Nanobody design against Immunity protein 22

The surface covered by the nanobody (VHH) in this run was a stretch of strands, loops and short helical segments on Immunity protein 22, from the Terrabacteria group. All structures and binding effects described here were computed, and none was tested by experiment.

Target sequence, possibly one domain of the protein: MSGTEHLQKHQIHVWVGTYTGDDDTWSHYFDQDEYGADCGFCTDTGMEWFDYDFFAEYNAGEVLKVEDVLLEVPFSEQFEDELFAACLQYGVKRATHCVSLMDFDGSAKPGQAYNQLVYVGAFKAMA

Starting nanobody: EVQLVESGGGLVQAGDSLRLSCTASGRISSSAIMAWFRQAPGKEREFVSVIDRNRGKTDYADSVRGRFSISADSAKNTVYLQMNSLKPEDTAVYYCAVVNWSMFFMRGPREVYKHWGQGTQVTVSS

A model of the two together, with the target as the first chain:
């Protein structure tokens, strides 16, 4: 994405929660280069492929109030109230990790955990 | 909390070199992407260079390609910008920025970067 003159409507999908595994297990879950559609994320969401250029992840290294983790979601300033409300709705008040994917084409149920992170929904952003 | 501290700016003459440093502290992901932006008076902040420390990949704005070099010391959470063959057009405040992510594109727009330093002034006289 480049230049503010060409901003487009997108949806940012967010998973957030407290992850207890190590970095290798975390990386394995998203590793399409080695596992393709058999990676954990693809298997769990039904995606055959997702574009890493639209994917972001954050590990705080400790348990934080969820709003401090949510700050790292790309474009979150455009939807922070909605995102925070969704987290509260699904009982996510503290977290260590979040993942976001722009224009997610898979299947995820709000409130359900994926790799220990709760899917909290999709949020509109101009990107 | 993430804190970024830039240093190394100054007043130099056209053709000179400068080396900027940016040290990150606080809650920085080991996979964080670090970048330099700059802002000249009356202009919007523009991309200069980026490094993905995890993959060792770099990118540059066309206006600085071949003259500027970005590098990192991962052990110190520090990124450097070596600026050679400086031109008056390079005069700007240079900002370090961080995305605490790893796979989200190499060159993102300014709006993706959540953490910014205070900036260091570079002035190139003709």
């Amino acid at each position: 994405m480049s230049g503010t003159e060409h901003l487009q409507k997108h949806q940012i999908h967010v998973w957030v929660g407290t992850y207890t595994g190590d970095d290798d297990t975390w990386s394995h879950y998203f590793d399409q280069d080695e596992y393709g559609a058999d990676c954990g994320f693809c298997t769990d969401t039904g995606m055959e492929w997702f574009d890493y250029d639209f994917f972001a992840e954050y590990n705080a290294g400790e348990v934080l109030k969820v709003e401090d983790v949510l700050l790292e979601v790309p474009f979150s300033e455009q939807f922070e109230d909605e995102l925070f409300a969704a987290c509260l709705q699904y009982g996510v008040k503290r977290a260590t990790h979040c993942v976001s994917l722009m224009d997610f084409d898979g299947s995820a149920k709000p409130g359900q955990a994926y790799n220990q992170l709760v899917y909290v929904g999709a949020f509109k952003a101009m990107a | 909390e993430v804190q970024l501290v830039e240093s190394g700016g100054g007043l130099v003459q056209a053709g000179d070199s400068l080396r900027l440093s940016c040290t990150a502290s606080g809650r920085i992901s080991s996979s964080a992407i670090m970048a330099w932006f700059r802002q000249a008076p009356g202009k919007e902040r523009e991309f200069v260079s980026v490094i993905d420390r995890n993959r060792g990949k770099t990118d540059y704005a066309d206006s600085v390609r071949g003259r500027f070099s970005i590098s990192a010391d991962s052990a110190k959470n520090t990124v450097y910008l070596q600026m050679n063959s400086l031109k008056p057009e390079d005069t700007a405040v240079y900002y370090c920025a961080v995305v605490n992510w790893s796979m989200f594109f190499m060159r993102g727009p300014r709006e993706v970067y959540k953490h910014w330093g205070q900036g260091t002034q570079v002035t190139v006289s003709s």

Residues are numbered sequentially along each chain, without an antibody numbering scheme. A script made each candidate from the running best, initially the starting design, which the model could not place reliably on the target.

The first candidate, with glycine in place of Ser31 in the binder's CDR1, scored about level with the start. Its position on the target was just as uncertain, leaving no contacts to interpret, and the replacement was dropped.

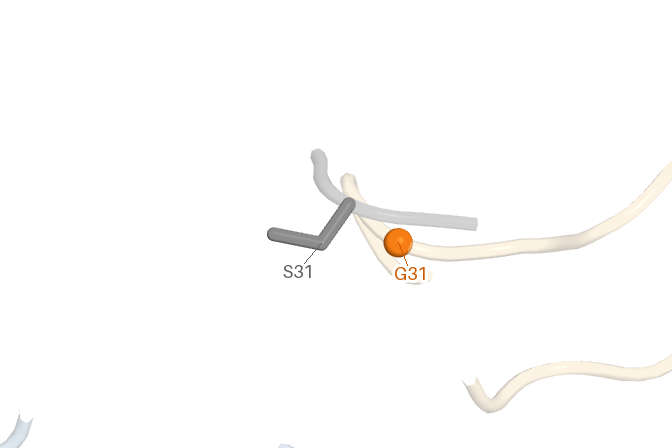
Glycine in place of Ser31, with no target residue near enough to draw; close-ups show old side chains in gray, new ones in orange and target residues in blue. These views use one predicted model apiece and draw its polar contacts as dashes; a bond that most other predictions lack is treated as absent in the text.

Alanine in place of Trp101 in CDR3 was predicted to bind better and became the running best. The nanobody now had a defined position, with Ala101 lightly brushing the target's Ala56, Glu57, Tyr58 and Glu72. Since alanine contributed so little contact, the gain may have come from removing a ring that obstructed docking.

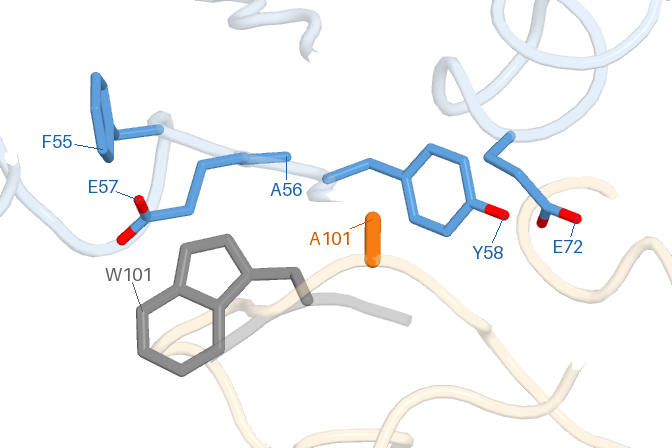
Alanine in place of Trp101, with target Phe55, Ala56, Glu57, Tyr58 and Glu72.

Glutamine in place of Asn100, with glycine in place of Ser102, scored far above the running best, and both were kept. Gln100 lay against target Tyr58 and Glu72, as asparagine had. Position 102 gave up a backbone hydrogen bond with target Glu57 and only grazed Pro74. Meanwhile, binder Arg27 left target Glu62 and Leu64 to bond with the backbone of Asn59 and Ala60 and rest against Gly61. A longer amide and a more flexible loop may have improved the seating, but neither was tested alone.

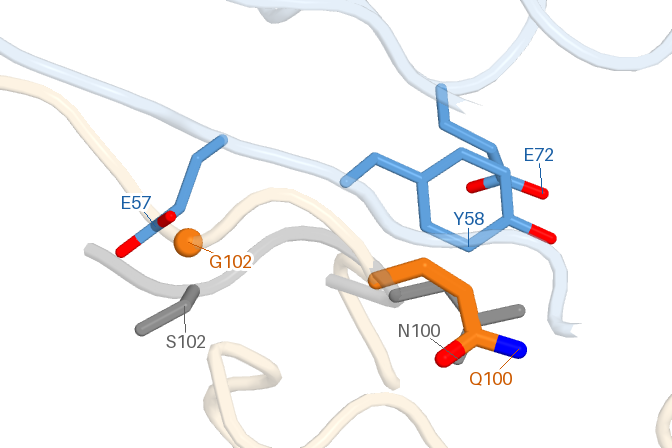
Glutamine in place of Asn100 and glycine in place of Ser102, with target Glu57, Tyr58 and Glu72.

Arginine in place of Ser29 and methionine in place of Glu111 were computed to be strongly unfavorable together and were discarded. Arg29 retained serine's contact with target Tyr58 and bonded to the Asn59 backbone, while position 111 traded a faint contact with Glu77 for faint ones with Pro74 and Phe75. The nanobody shifted, and its Arg27 lost the bonds to Asn59 and Ala60. The two arginines may have competed for the same loop.

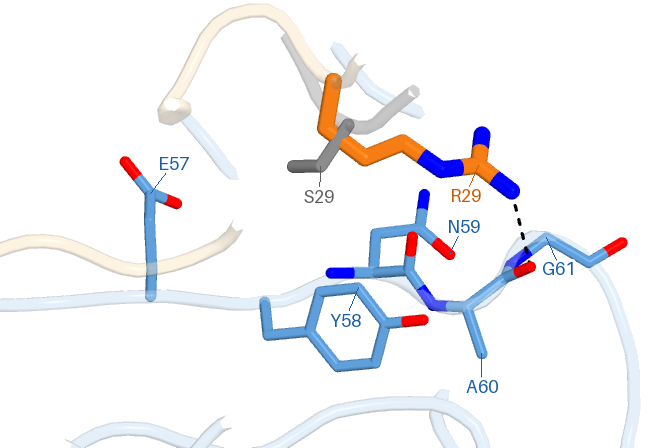
Arginine in place of Ser29, with target Glu57, Tyr58, Asn59, Ala60 and Gly61.

With phenylalanine in place of Met103 and tyrosine in place of Pro109, the next candidate was expected to be a stronger binder and took over as the running best. Met103 had only skimmed target Asp53, whereas Phe103 nestled among Ile12, Phe54, Phe55, Ala56, Pro74, Phe75, Ser100, Leu101 and Met102, a largely hydrophobic patch suited to an aromatic ring. Position 109 went from lying on target Phe75 to brushing Met1. Binder Phe104 gained a backbone hydrogen bond with Asp53, and Arg55 exchanged bonds to the target backbone for a salt bridge with Glu57. Filling the patch was the likeliest benefit, though it was not isolated.

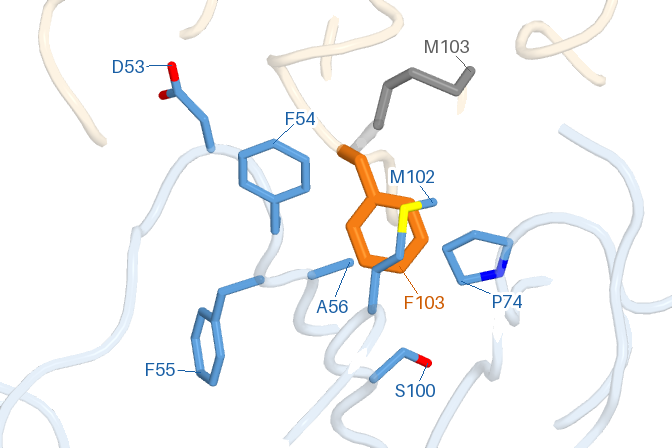
Phenylalanine in place of Met103, with target Asp53, Phe54, Phe55, Ala56, Pro74, Ser100 and Met102.

Methionine in place of Phe103, with asparagine in place of Phe104, left predicted binding essentially unchanged and was not adopted. This time methionine reached the hydrophobic patch, though it missed target Ile12, Phe75, Ser100 and Leu101. Asn104 preserved the backbone bond with Asp53 and added another hydrogen bond to it, while binder Arg55 lost its salt bridge. Gains and losses may have cancelled.

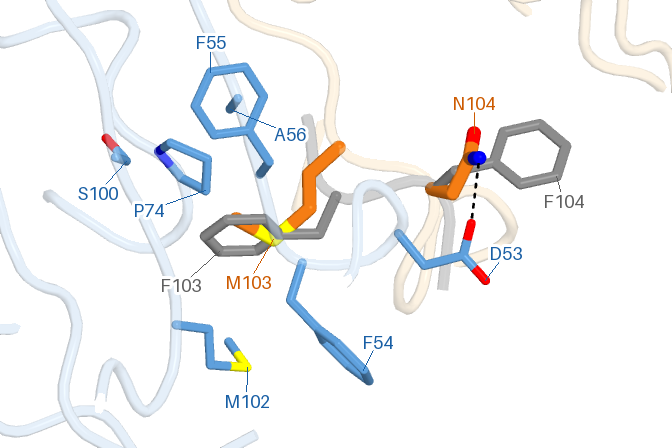
Methionine in place of Phe103 and asparagine in place of Phe104, with target Asp53, Phe54, Phe55, Ala56, Pro74, Ser100 and Met102.

Phenylalanine in place of Gly108 scored about the same as the running best, which stood. Neither residue made lasting contact with the target, so the added ring apparently had nothing to engage.

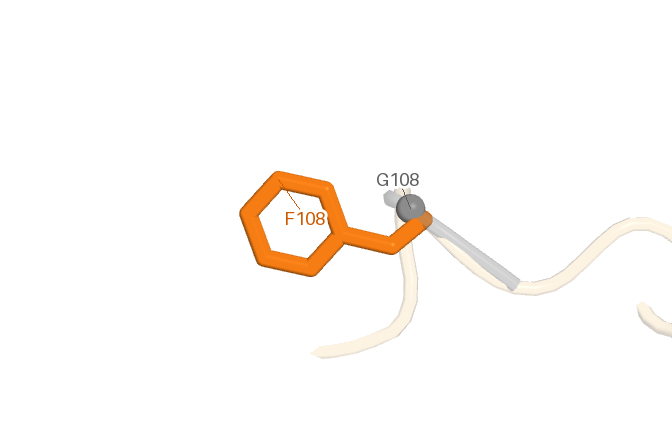
Phenylalanine in place of Gly108, with no target residue within drawing range.

A candidate with glycine in place of Gln100, serine in place of Tyr109 and asparagine in place of Arg110 was much less likely to bind, by the model, and was set aside. Gly100 made a backbone hydrogen bond to target Glu72 but had no side chain to lay against it or Tyr58. Position 109 lost its light touch on Met1, and 110 remained out of contact. Binder Arg27 also lost its bond to Asn59, and Arg55 its salt bridge. The missing glutamine packing was a plausible cause, though not separable from the rest.

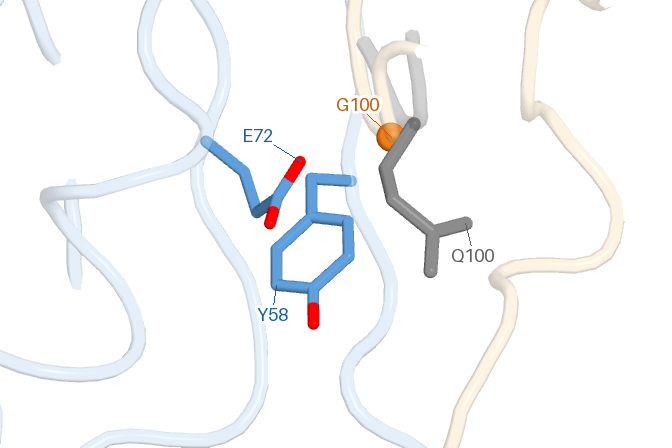
Glycine in place of Gln100, with target Tyr58 and Glu72.

Asparagine in place of Arg27, with leucine in place of Phe103, was predicted to bind worse, and neither was retained. Arginine had bonded to the target's Asn59 backbone and lain along Ala60 and Gly61; the shorter asparagine only bonded to the Ala60 backbone. Leucine, like methionine, covered less of the hydrophobic patch than phenylalanine. Either reduction could have outweighed the contacts gained elsewhere in CDR3.

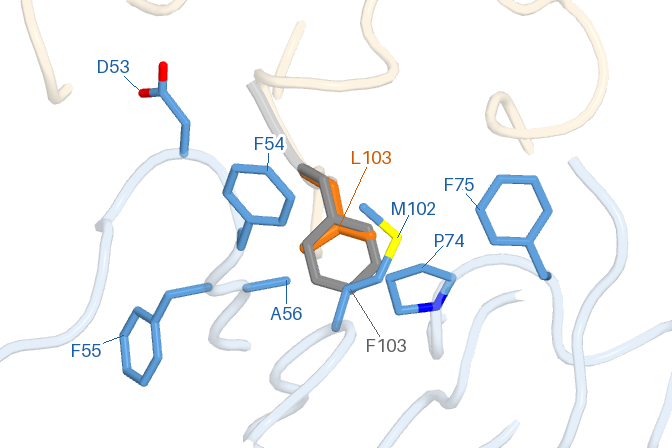
Leucine in place of Phe103, with target Asp53, Phe54, Phe55, Ala56, Pro74, Phe75 and Met102.

Proline in place of Asn54, threonine in place of Arg55 and glutamine in place of Lys114 scored far below the running best and were dropped. Both CDR2 positions lost touch with the target, including Arg55's contact with Tyr52 and salt bridge with Glu57. Lys114 had bonded to target Ser76 and the backbone of Leu71 and Val73, whereas glutamine merely rested against Glu77. The nanobody shifted, taking its Arg27 over to target Asp68 and Leu71. Losing two positive anchors on an acidic target probably contributed.

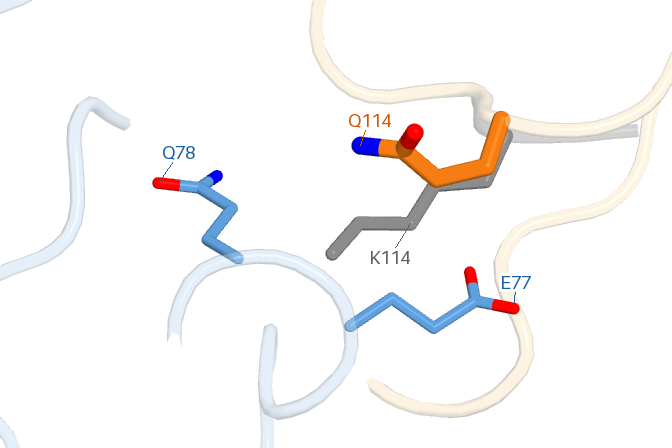
Glutamine in place of Lys114, with the old binder laid onto the new pose and target Glu77 and Gln78 drawn.

Tyrosine in place of Ser31, leucine in place of Asn54 and serine in place of Arg55 gave a candidate expected to be a much weaker binder, and the running best stayed. Tyr31 reached target Trp26 and Tyr58 and still touched Glu57, but lost serine's hydrogen bond to the Glu57 backbone. Leu54 and Ser55 made no steady contact, where their predecessors had both met Glu57. The new ring evidently did not make up for the lost polar contacts.

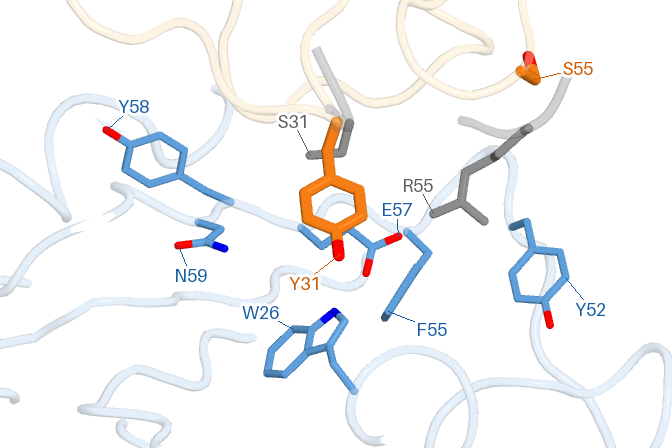
Tyrosine in place of Ser31 and serine in place of Arg55, with target Trp26, Tyr52, Phe55, Glu57, Tyr58 and Asn59.

The combination of tryptophan in place of Phe103 and proline in place of Phe105 was computed to be highly unfavorable and was not kept. Trp103 covered much the same patch and added a hydrogen bond to the target's Phe54 backbone. Pro105 stayed against Asp53 and Phe54 but lost the backbone bond with Asp53, consistent with proline having no amide hydrogen to donate. Binder Arg55 also let go of Tyr52 and Glu57. The broken backbone pairing, crowding by tryptophan, or both could have been responsible.

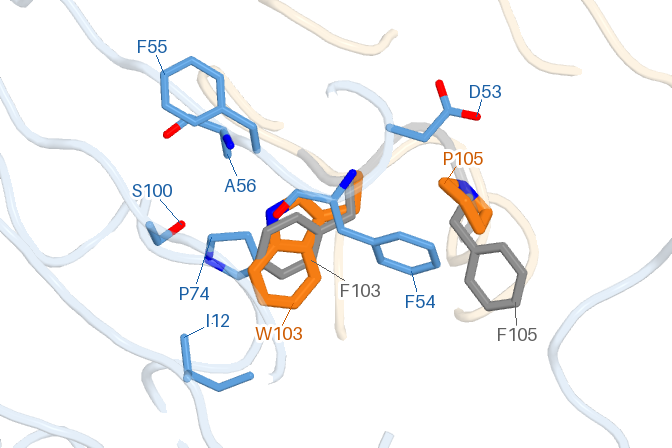
Tryptophan in place of Phe103 and proline in place of Phe105, with target Ile12, Asp53, Phe54, Phe55, Ala56, Pro74 and Ser100.

Glutamate in place of Arg55 was predicted to bind worse and was discarded. The contact with target Tyr52 and the salt bridge with Glu57 both disappeared. As a lone replacement, it supported a preference for arginine here, probably because glutamate both lacked the reach and faced a like charge.

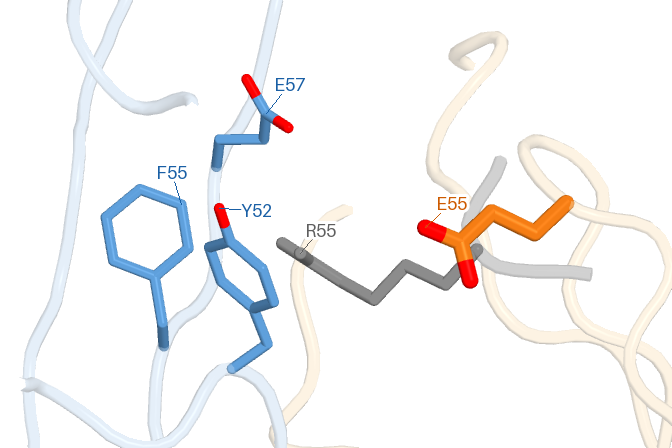
Glutamate in place of Arg55, with target Tyr52, Phe55 and Glu57.

Tryptophan in place of Phe104 scored above the running best and succeeded it. Both residues lay against target Asp53 and shared a backbone hydrogen bond with it, and binder Phe105 newly reached target Met102. The larger ring may have covered Asp53 better, but the contacts did not clearly explain the gain.

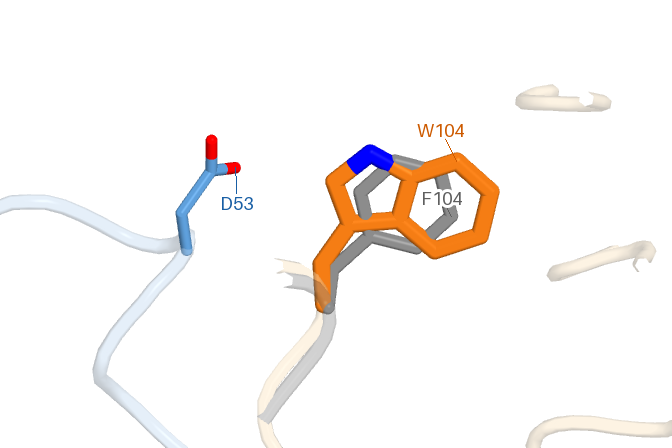
Tryptophan in place of Phe104, with target Asp53.

Alanine in place of Phe105, with leucine in place of Val112, was more likely to bind, by the model, and both were carried forward. Ala105 gave up target Met102 but still touched Asp53 and Phe54 and, unlike proline, preserved the backbone bond with Asp53. Leu112 lay on target Phe75 as valine had, perhaps more snugly. The source of the gain was unclear, but position 105 did not appear to need a ring.

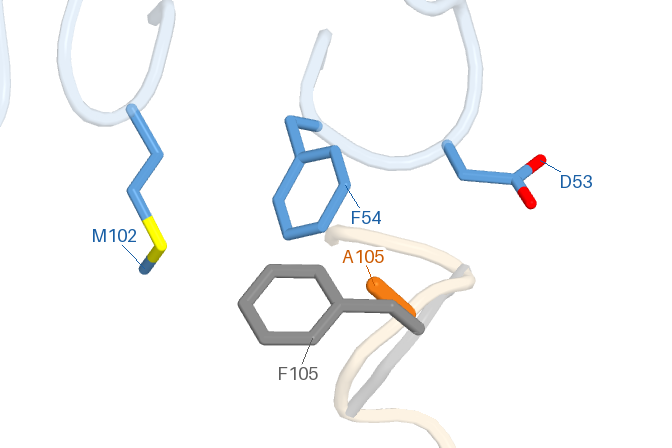
Alanine in place of Phe105, with target Asp53, Phe54 and Met102.

Alanine in place of Val99, phenylalanine in place of Met106 and proline in place of Arg110 were computed to be favorable, making a new running best. Met106 had contacted target Phe75 and Met102; phenylalanine added Phe54 and Ala127. Positions 99 and 110 had no steady target contact before or after. Binder His115 gained packing against Glu72, while Phe103 lost touch with target Leu101. Wider hydrophobic coverage was a reasonable explanation, although the other replacements could have helped shape the loop.

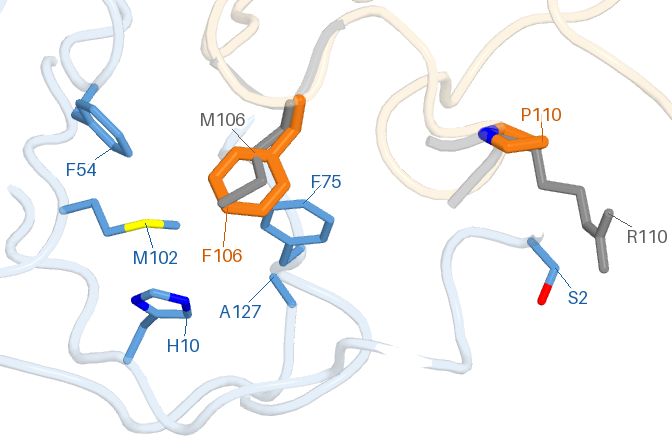
Phenylalanine in place of Met106 and proline in place of Arg110, with target Ser2, His10, Phe54, Phe75, Met102 and Ala127.

That candidate was the best overall, predicted to bind far better than the start and modelled with a confident interface. Its sequence was: EVQLVESGGGLVQAGDSLRLSCTASGRISSSAIMAWFRQAPGKEREFVSVIDRNRGKTDYADSVRGRFSISADSAKNTVYLQMNSLKPEDTAVYYCAVAQAGFWAFRGYPELYKHWGQGTQVTVSS

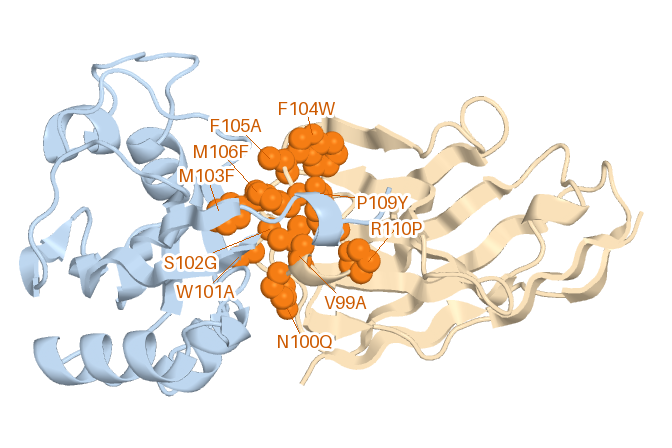
The final complex, with the target in pale blue, the binder in pale orange and side chains that differ from the start as orange spheres.

For this target, the predictions favored a CDR3 that covered the hydrophobic patch around Phe54, Pro74, Phe75 and Met102. The best design used phenylalanine at binder positions 103 and 106 and leucine at 112, each introduced alongside other replacements. Positions 104 and 105 paired with the backbone of target Asp53, with tryptophan preferred to phenylalanine at 104 and alanine sufficient at 105. The favored loop also had glutamine at 100, against target Tyr58 and Glu72, followed by small residues at 101 and 102.

Around that core, the models favored positive and hydrogen-bonding side chains. Binder Arg55, Lys57 and Lys114 formed salt bridges with target Glu57, Asp53 and Glu77, respectively, and His115 bonded to Glu72. Binder Arg27, Ser31 and Lys114 held exposed target backbone. The clearest things to avoid were tryptophan at binder position 101 and glutamate at 55. On evidence from combined replacements only, the predictions also argued against proline at 105, glycine at 100, arginine at 29 and giving up Arg27 or Lys114.